Designing an antibody Fv against a DUF951 domain-containing protein

A loop lysine marks this site on the target, a DUF951 domain-containing protein. Around it lie more lysines, arginines and a hydrophobic patch.

Target sequence: MDVQVGDILLMKKPHPCGERQFSVGRVGMDFRIRCTGCGREVMIPRAKVERNIKKIFRNGEEVEKNPPKPSQDSSI

Starting antibody: VH: QVQLVQSGAEVKKPGASVKVSCKASGYTFTDYYINWVRQAPGQGLEWMGDIDAEDDDGQYDKKFQGRVTMTRDTSISTAYMELSRLRSDDTAVYYCARDMWMDEYYDGMDVWGQGTTVTVSS VL: DIQMTQSPSFLSASVGDRVTITCRASQGISLSLAWYQQKPEKAPKRLIYAYSNLASGVPSRFSGSGSGTEFTLTISSLQPEDFATYYCQQEYSDYYTFGQGTKLEIK

Structure prediction before any mutation:
Amino acid sequence: MDVQVGDILLMKKPHPCGERQFSVGRVGMDFRIRCTGCGREVMIPRAKVERNIKKIFRNGEEVEKNPPKPSQDSSI
Amino acid sequence: QVQLVQSGAEVKKPGASVKVSCKASGYTFTDYYINWVRQAPGQGLEWMGDIDAEDDDGQYDKKFQGRVTMTRDTSISTAYMELSRLRSDDTAVYYCARDMWMDEYYDGMDVWGQGTTVTVSS
Amino acid sequence: DIQMTQSPSFLSASVGDRVTITCRASQGISLSLAWYQQKPEKAPKRLIYAYSNLASGVPSRFSGSGSGTEFTLTISSLQPEDFATYYCQQEYSDYYTFGQGTKLEIK
């Protein structure tokens, strides 16, 4: 799944505070995400985060969760 | 007050199917995953798979792929597990358990059903 | 598949004893480990989540430690109600796996 630092994740399941949106602070085998409602930051395994993603927003726009891999281009 | 109540014991012949129900109460059913775990007599716990209560999508352990279907009906807050082509080594107690999203990390299976005994005998 | 191996498989102890149960993962699972207690003919009960956090209502004599591949459940002073089978479970991957269990009996 194409999740990047700075993305806003809309989750299928709410944070205990009721908010469903999380900002991404770190990507890798674990994600660091922050609840946008209460500011709580959590470290969660990639697999659990990815399963819970309903939508991804990047720069205010919804992006495709699993985009086609872009073609490699050797020109500048 | 939060509870999962499962359907009653079943006796089946080899080759049959069984469908176990798990009725949730005391919480928002669609906010949780429902896991299915079985335990053969005298044996340990074996995770079978889960279902997202919101979107009726399941994921299954490879051991059960092709034989198990996990579903739910949100109108009655009930999850189901159906296991087909039963054989004698499917004799076990089958549990449902909810899985909770927590603010620091994924919290595991906090509430379990009482278990459903399925006996497969010729 | 992430395999979980518990030791010992069987343990005999007296009330008041300090008991330690070990769980080893076949690969790193970070801190994503839970411990469950199961009494005969009962559903499992969660004791510990995220390797060291006590579940609500669990007595403070239970504690968890470890990281990576090696984890330990400790009961500091065994009580009569603690005789049960104990399971570890990894929560790191898309699918869960349990240890084979540790049966704790009264001496």

All structures and binding changes here are computer predictions, not experimental observations. HC and LC mark the binder's heavy and light chains, each numbered sequentially.

That lysine, target K13, initially meets HC T30, Y33 and D52. In CDR-H3, HC W101 covers the hydrophobic patch, including target M11, F22 and I44, while CDR-L3 holds target K48.

What happens with HC Y32R + D55I? The variant is level with the start in the prediction and is not kept. HC Y32 only grazes target K13, whereas HC D55 has a salt bridge to target K12 that isoleucine cannot form. The variant cannot be placed reliably, so its new contacts are unknown.

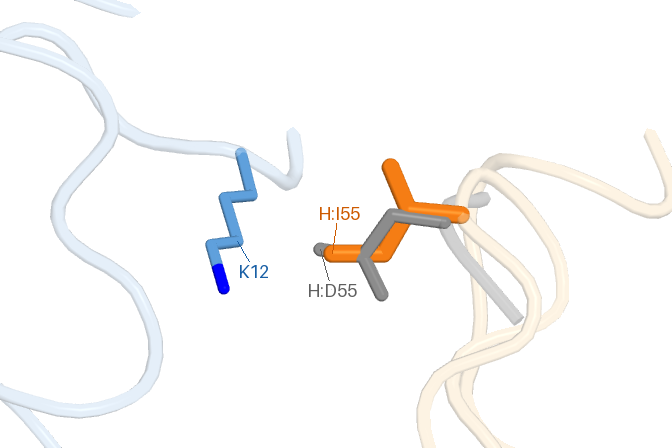
HC D55I beside target K12, with the old side chain gray, the new one orange and target residues blue. The close-ups each come from a single predicted structure, whose polar contacts are dashed; the text counts only contacts that most of the models share.

How does HC D103S + E104D fare in CDR-H3? It is predicted to be harmless but no improvement, and the start stays. HC S103 gives up the salt bridge to target R40, and HC D104 takes it over. Passing the charge pair to a neighbor may explain the tie.

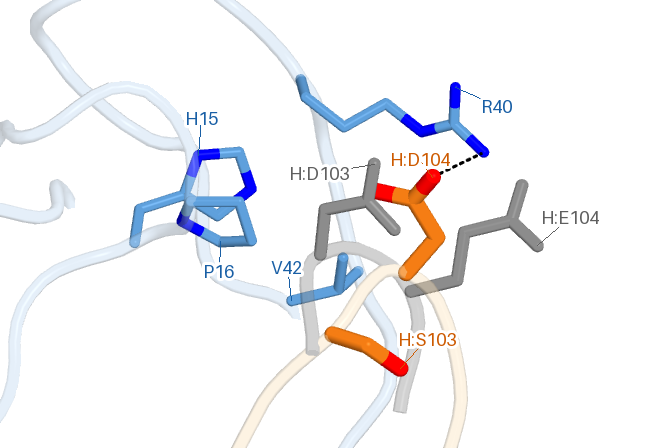
HC D103S + E104D with target H15, P16, R40 and V42.

What about HC T30D + Y33Q in CDR-H1? This variant comes out behind in the prediction and is dropped. HC T30 has a backbone hydrogen bond to target K13, while HC Y33 lies against target K13 and R51 and hydrogen-bonds to N52. Losing the ring is a plausible cause, but the substitutions come together and the new binding geometry is uncertain.

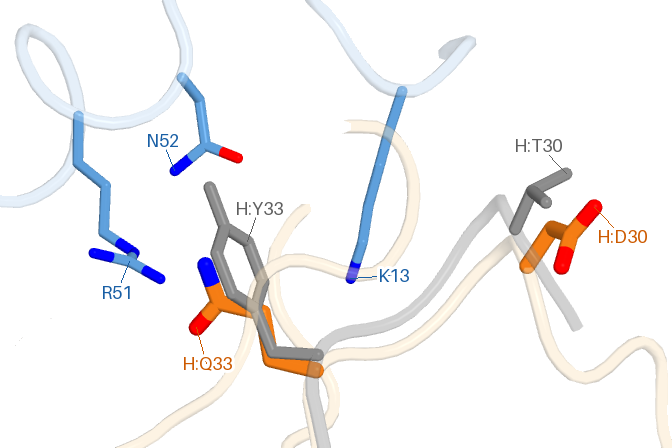
HC T30D + Y33Q near target K13, R51 and N52.

What does HC D103S do alone? The prediction is essentially unchanged, so the start remains. Serine cannot form the salt bridge to target R40, which suggests that this pairing is dispensable, although no dependable structure shows how the loop adjusts.

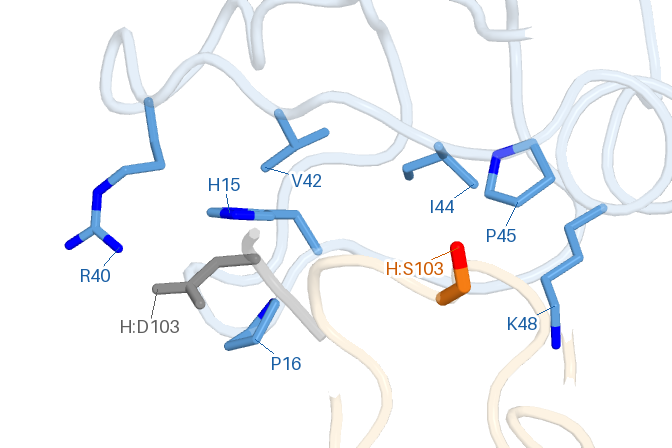
HC D103S, laid onto the earlier design's pose, near target H15, P16, R40 and V42.

And HC E54D + D103S? This pair is predicted to be neutral and is set aside. HC position 54 skims target K12 and K13 with either acid, and HC S103 leaves target R40 for a faint contact with V42. HC M102 gains target I44 as HC W101 loses target I33, perhaps an even trade.

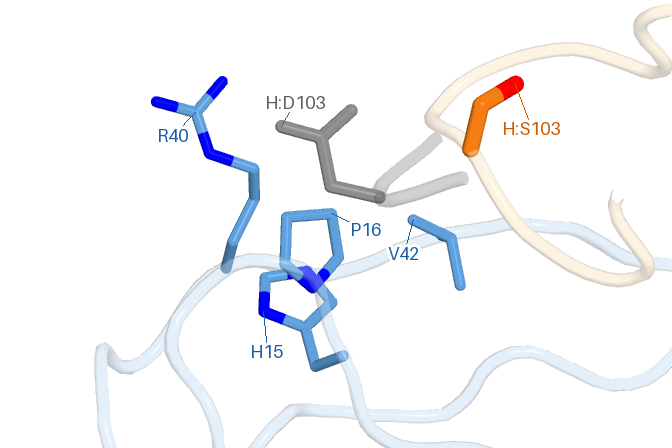
HC D103S among target H15, P16, R40 and V42.

What follows from HC Y33Q + W101R? The pair is predicted to be harmful and is discarded. It removes the rings that flank target K13, including the tryptophan covering the hydrophobic patch. Arginine probably suits neither that patch nor its positive surroundings, but the variant has no trustworthy placement, and HC Y33Q could account for the loss.

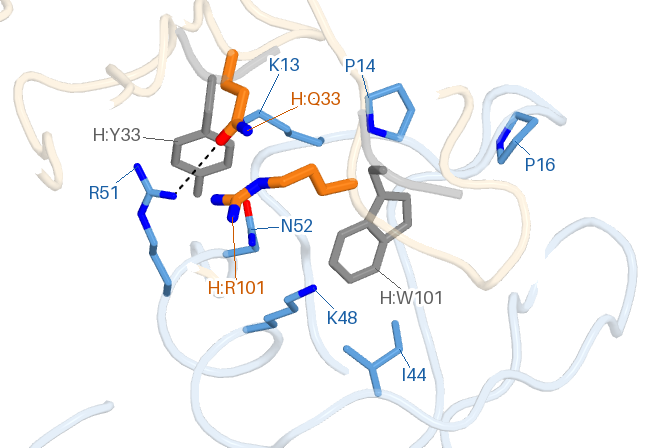
HC Y33Q + W101R with target K13, I44, K48, R51 and N52.

Where does HC M100Q + LC D94N land? It comes out ahead in the prediction and becomes the best design so far. HC M100 has no stable contact, whereas glutamine hydrogen-bonds to the backbone of target P14. LC D94 only brushes target A47, whereas asparagine bonds to its backbone and rests against target R51. Both amides can donate hydrogen bonds to backbone carbonyls, a likely advantage over the old side chains.

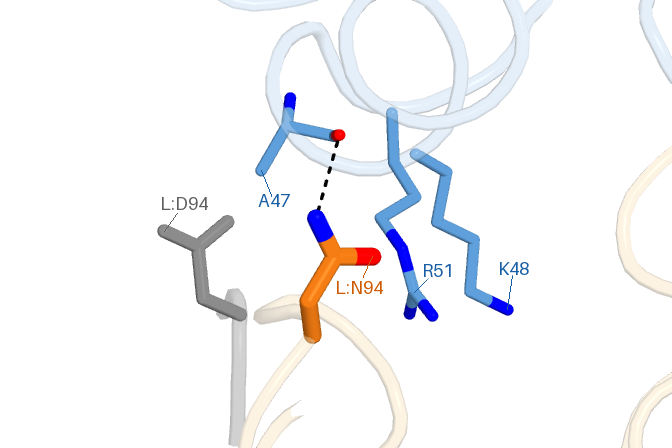
LC D94N beside target A47, K48 and R51.

What is the effect of LC S30T in CDR-L1? It is predicted to make little difference and is not adopted. Serine barely reaches target D30, and threonine only skirts target M29 and D30. LC Y96 gains packing against target K48, apparently to little effect.

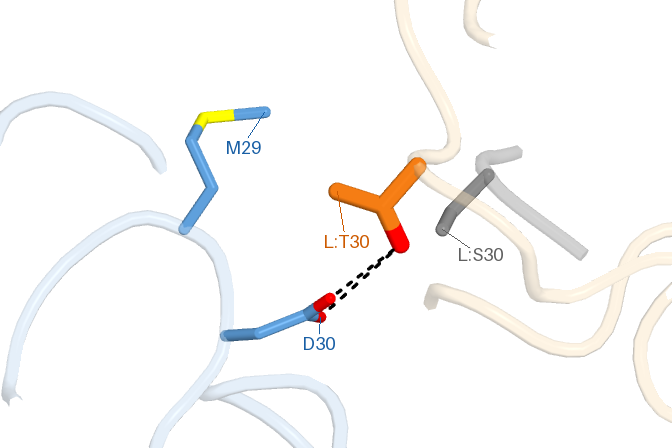
LC S30T next to target M29 and D30.

How does HC D103S + LC S93T compare? It is predicted to be helpful, and both substitutions are carried forward. HC D103 by now only grazes target H15, P16 and R40, and serine sits just as lightly by target P16 and V42. LC T93 adds a faint contact with target K48. Nearby, HC M102 settles against target H15 and HC E104 against target R40, so the benefit may be indirect. Since HC D103S is neutral in the starting design, it cannot be given sole credit.

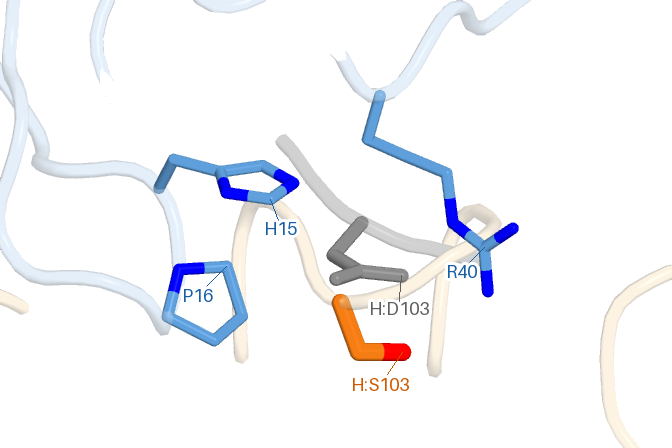
HC D103S with target H15, P16 and R40.

What comes of HC D55S + LC Y96F? The prediction is a tie, and neither substitution is kept. HC S55 loses the salt bridge to target K12, and LC F96, lacking a hydroxyl, loses the hydrogen bond to target K48. Other salt bridges also lapse. A new bond from HC W101 to the target P14 backbone may compensate, but the contacts do not fully explain the tie.

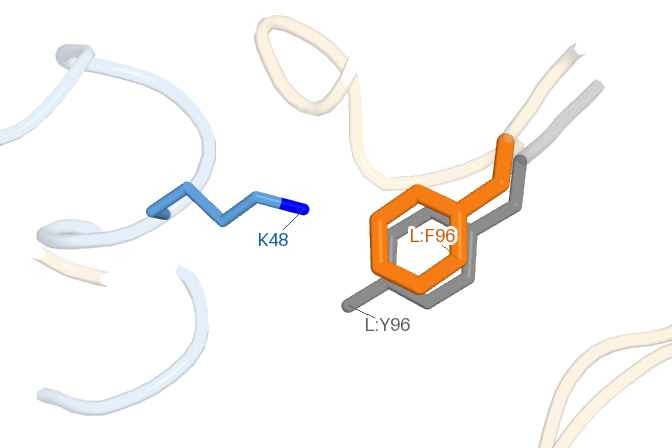
LC Y96F beside target K48.

What about LC L31Y + N94D? The variant falls behind in the prediction and is dropped. LC position 31 makes no lasting contact with either side chain. Restoring aspartate at LC position 94 removes the bond to the target A47 backbone and the packing on R51, making it the likelier cause. An acid evidently need not help just because basic residues are near.

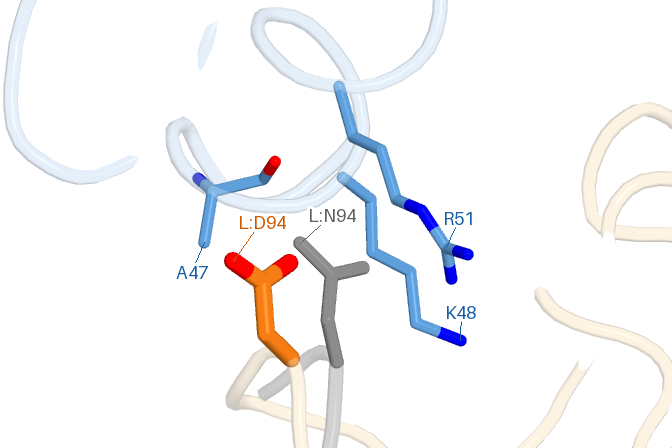
LC N94D near target A47, K48 and R51.

How does HC M102I + Y106G turn out? It is predicted to be harmless, without displacing the best design so far. Isoleucine keeps hydrophobic contact with target F22 and I44 and exchanges H15 for V42. Glycine gives up the tyrosine's contact with target K48. HC W101 gains contacts with target P14 and F22, which may offset this and some losses in CDR-H1.

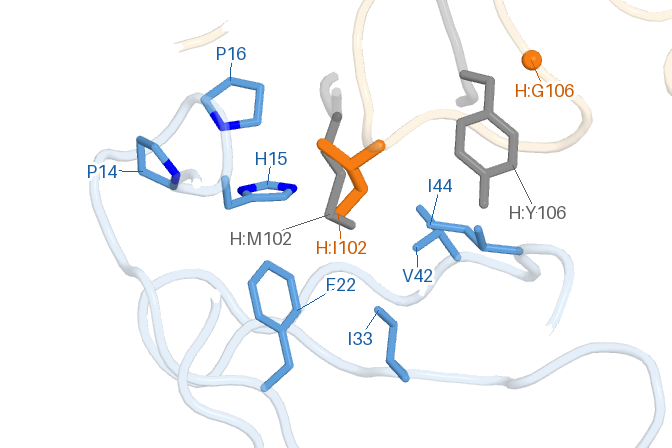
HC M102I + Y106G with target H15, F22, V42 and I44.

What does HC W101Y + D107F bring? It comes out ahead in the prediction and is the new best design so far. The smaller HC Y101 keeps target K48 and hydrogen-bonds to N52, but leaves M11, K13 and I44. HC F107 just reaches target V42 and M43, where aspartate has no steady partner. HC Q100 and M102 now press against target K13, and HC Q100 regains its bond to target P14. The loop may fit better as a whole, though neither substitution is tested alone.

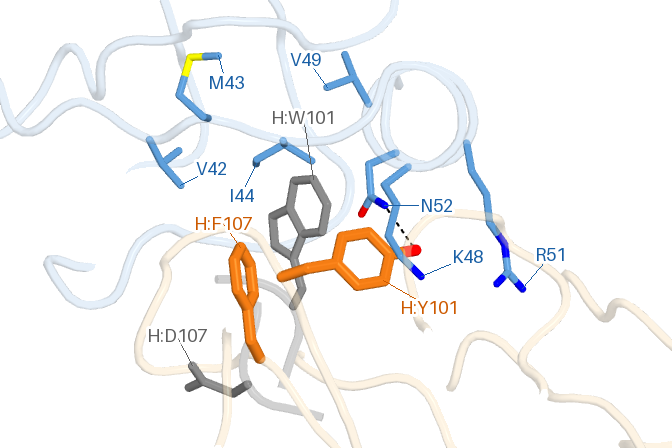
HC W101Y + D107F with target V42, M43, I44, K48 and N52.

And HC E54D + M102P? This pair is predicted to be harmful and is left behind. HC E54 by now forms salt bridges with target R20 and K54, which the shorter aspartate loses. HC M102 spans target M11, K13, P14, F22, I44 and N52, while proline retains only I44. Hydrogen bonds from HC Q100 and Y101 also vanish, so both lost reach and a constrained backbone may contribute.

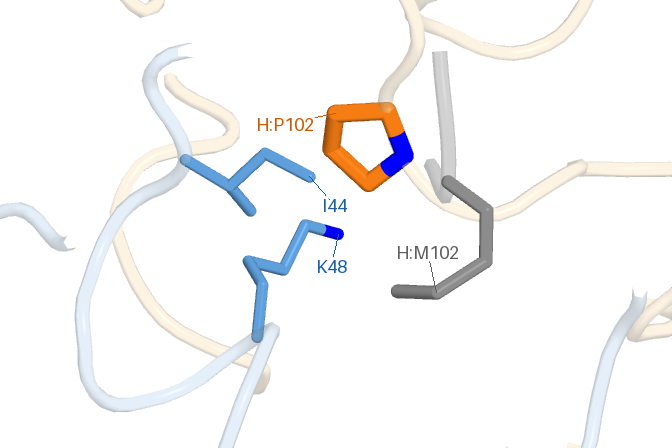
HC M102P near target I44 and K48, with the old binder laid onto the new pose.

Where does HC Y33L + Y101G stand? It trails the best design so far in the prediction and is rejected. Leucine still meets target R51 but loses K13 and the hydrogen bond to N52. Glycine gives up target K48 and its own bond to N52. The tyrosines probably suit this surface because their rings lie along lysine side chains while their hydroxyls remain available for bonding.

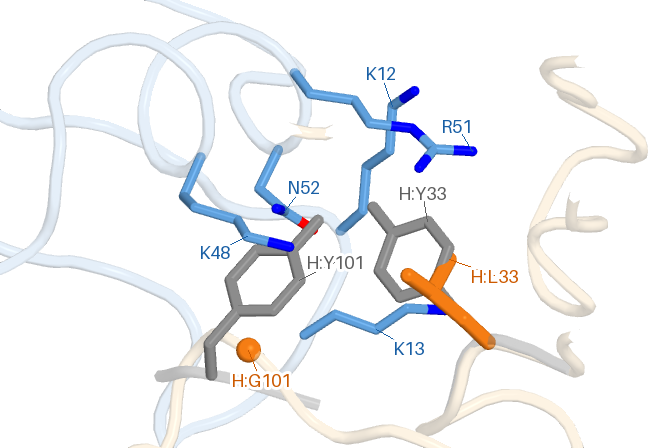
HC Y33L + Y101G with target K13, K48, R51 and N52.

What happens with HC Y101W + Y106A? It comes out behind in the prediction, so both tyrosines stay. Tryptophan returns to target M11 and K13, while HC Q100 and M102 lose target K13 and the bond to P14 breaks. Alanine loses the tyrosine's contact with target P16. The larger ring may crowd its neighbors, but its effect cannot be separated from the alanine's.

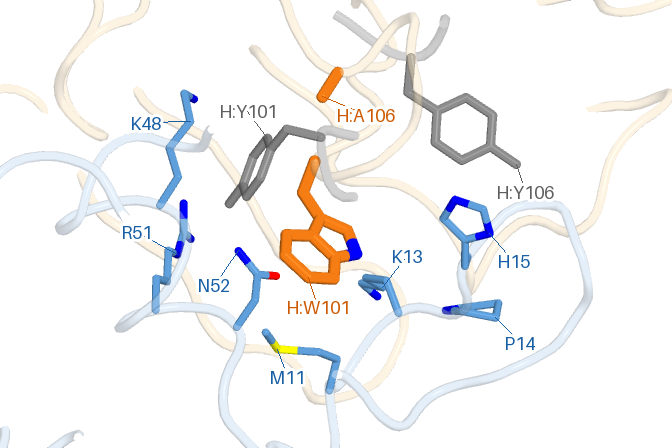
HC Y101W + Y106A near target M11, K13, P14 and N52.

How does LC E91I + T93L fare in CDR-L3? It is predicted to be harmful and is not kept. LC position 91 retains its backbone hydrogen bond to target K48 and LC L93 adds another, so the local contacts do not explain the result. Removing an acid near that lysine may matter, as may HC Q100 and Y106 losing their packing on target K13 and P16, respectively.

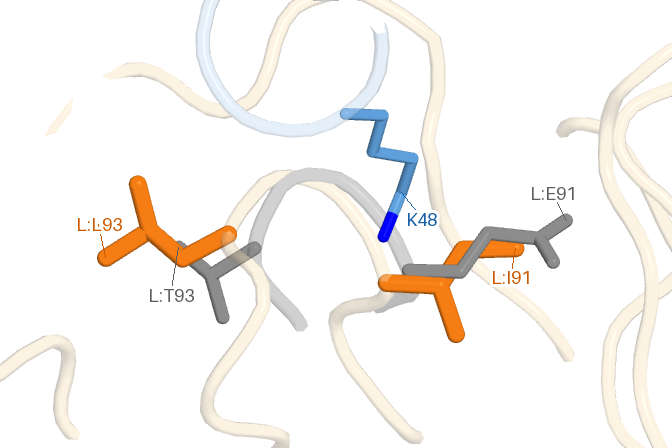
LC E91I + T93L beside target K48.

What does HC Y32W do? This CDR-H1 substitution is predicted to be helpful and is kept. Either ring only grazes target K13, and the contact gained is elsewhere, between HC F107 and target V42. The gain belongs to this substitution, but the contacts leave its mechanism unclear.

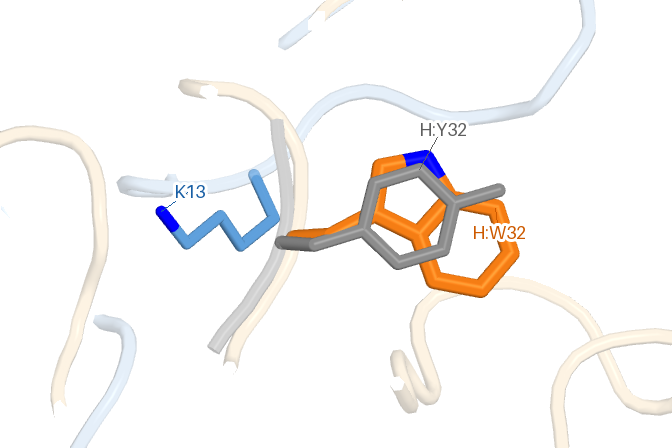
HC Y32W next to target K13.

That variant is the best overall, far ahead of the start in the prediction and with a confidently modelled interface. It carries HC Y32W + M100Q + W101Y + D103S + D107F and LC S93T + D94N.

Final antibody: VH: QVQLVQSGAEVKKPGASVKVSCKASGYTFTDWYINWVRQAPGQGLEWMGDIDAEDDDGQYDKKFQGRVTMTRDTSISTAYMELSRLRSDDTAVYYCARDQYMSEYYFGMDVWGQGTTVTVSS VL: DIQMTQSPSFLSASVGDRVTITCRASQGISLSLAWYQQKPEKAPKRLIYAYSNLASGVPSRFSGSGSGTEFTLTISSLQPEDFATYYCQQEYTNYYTFGQGTKLEIK

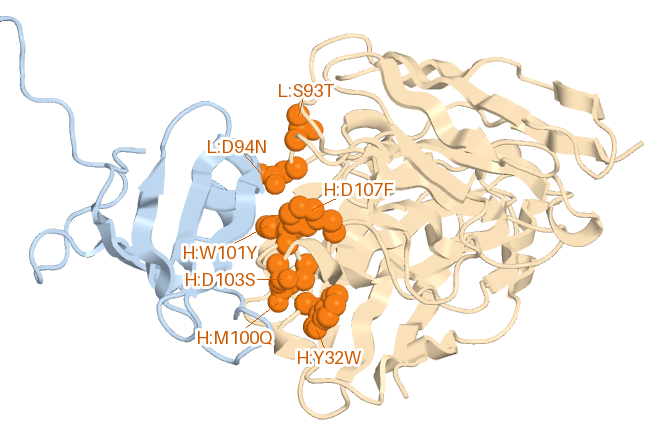
The final complex, with the target pale blue, the binder pale orange and side chains that differ from the start as orange spheres.

What does this target want from a binder? The predictions favor a hydrophobic side chain at HC position 102, here methionine, over target M11, F22 and I44, flanked by tyrosines at HC positions 33 and 101 that meet target K13, K48, R51 and N52. They favor amides at HC position 100 and LC position 94, bonding to the target backbone at P14 and A47. Tryptophan is preferred to tyrosine at HC position 32, while HC S103, HC F107 and LC T93 are favored only as parts of pairs.

Acids at HC positions 31, 50, 52, 54, 55 and 57 match the target's lysines and arginines, though not every salt bridge appears necessary. The predictions, mostly from paired substitutions, argue against removing the ring at HC position 33, arginine or glycine at HC position 101, proline at HC position 102, aspartate at LC position 94, and aliphatic replacements at LC positions 91 and 93 together.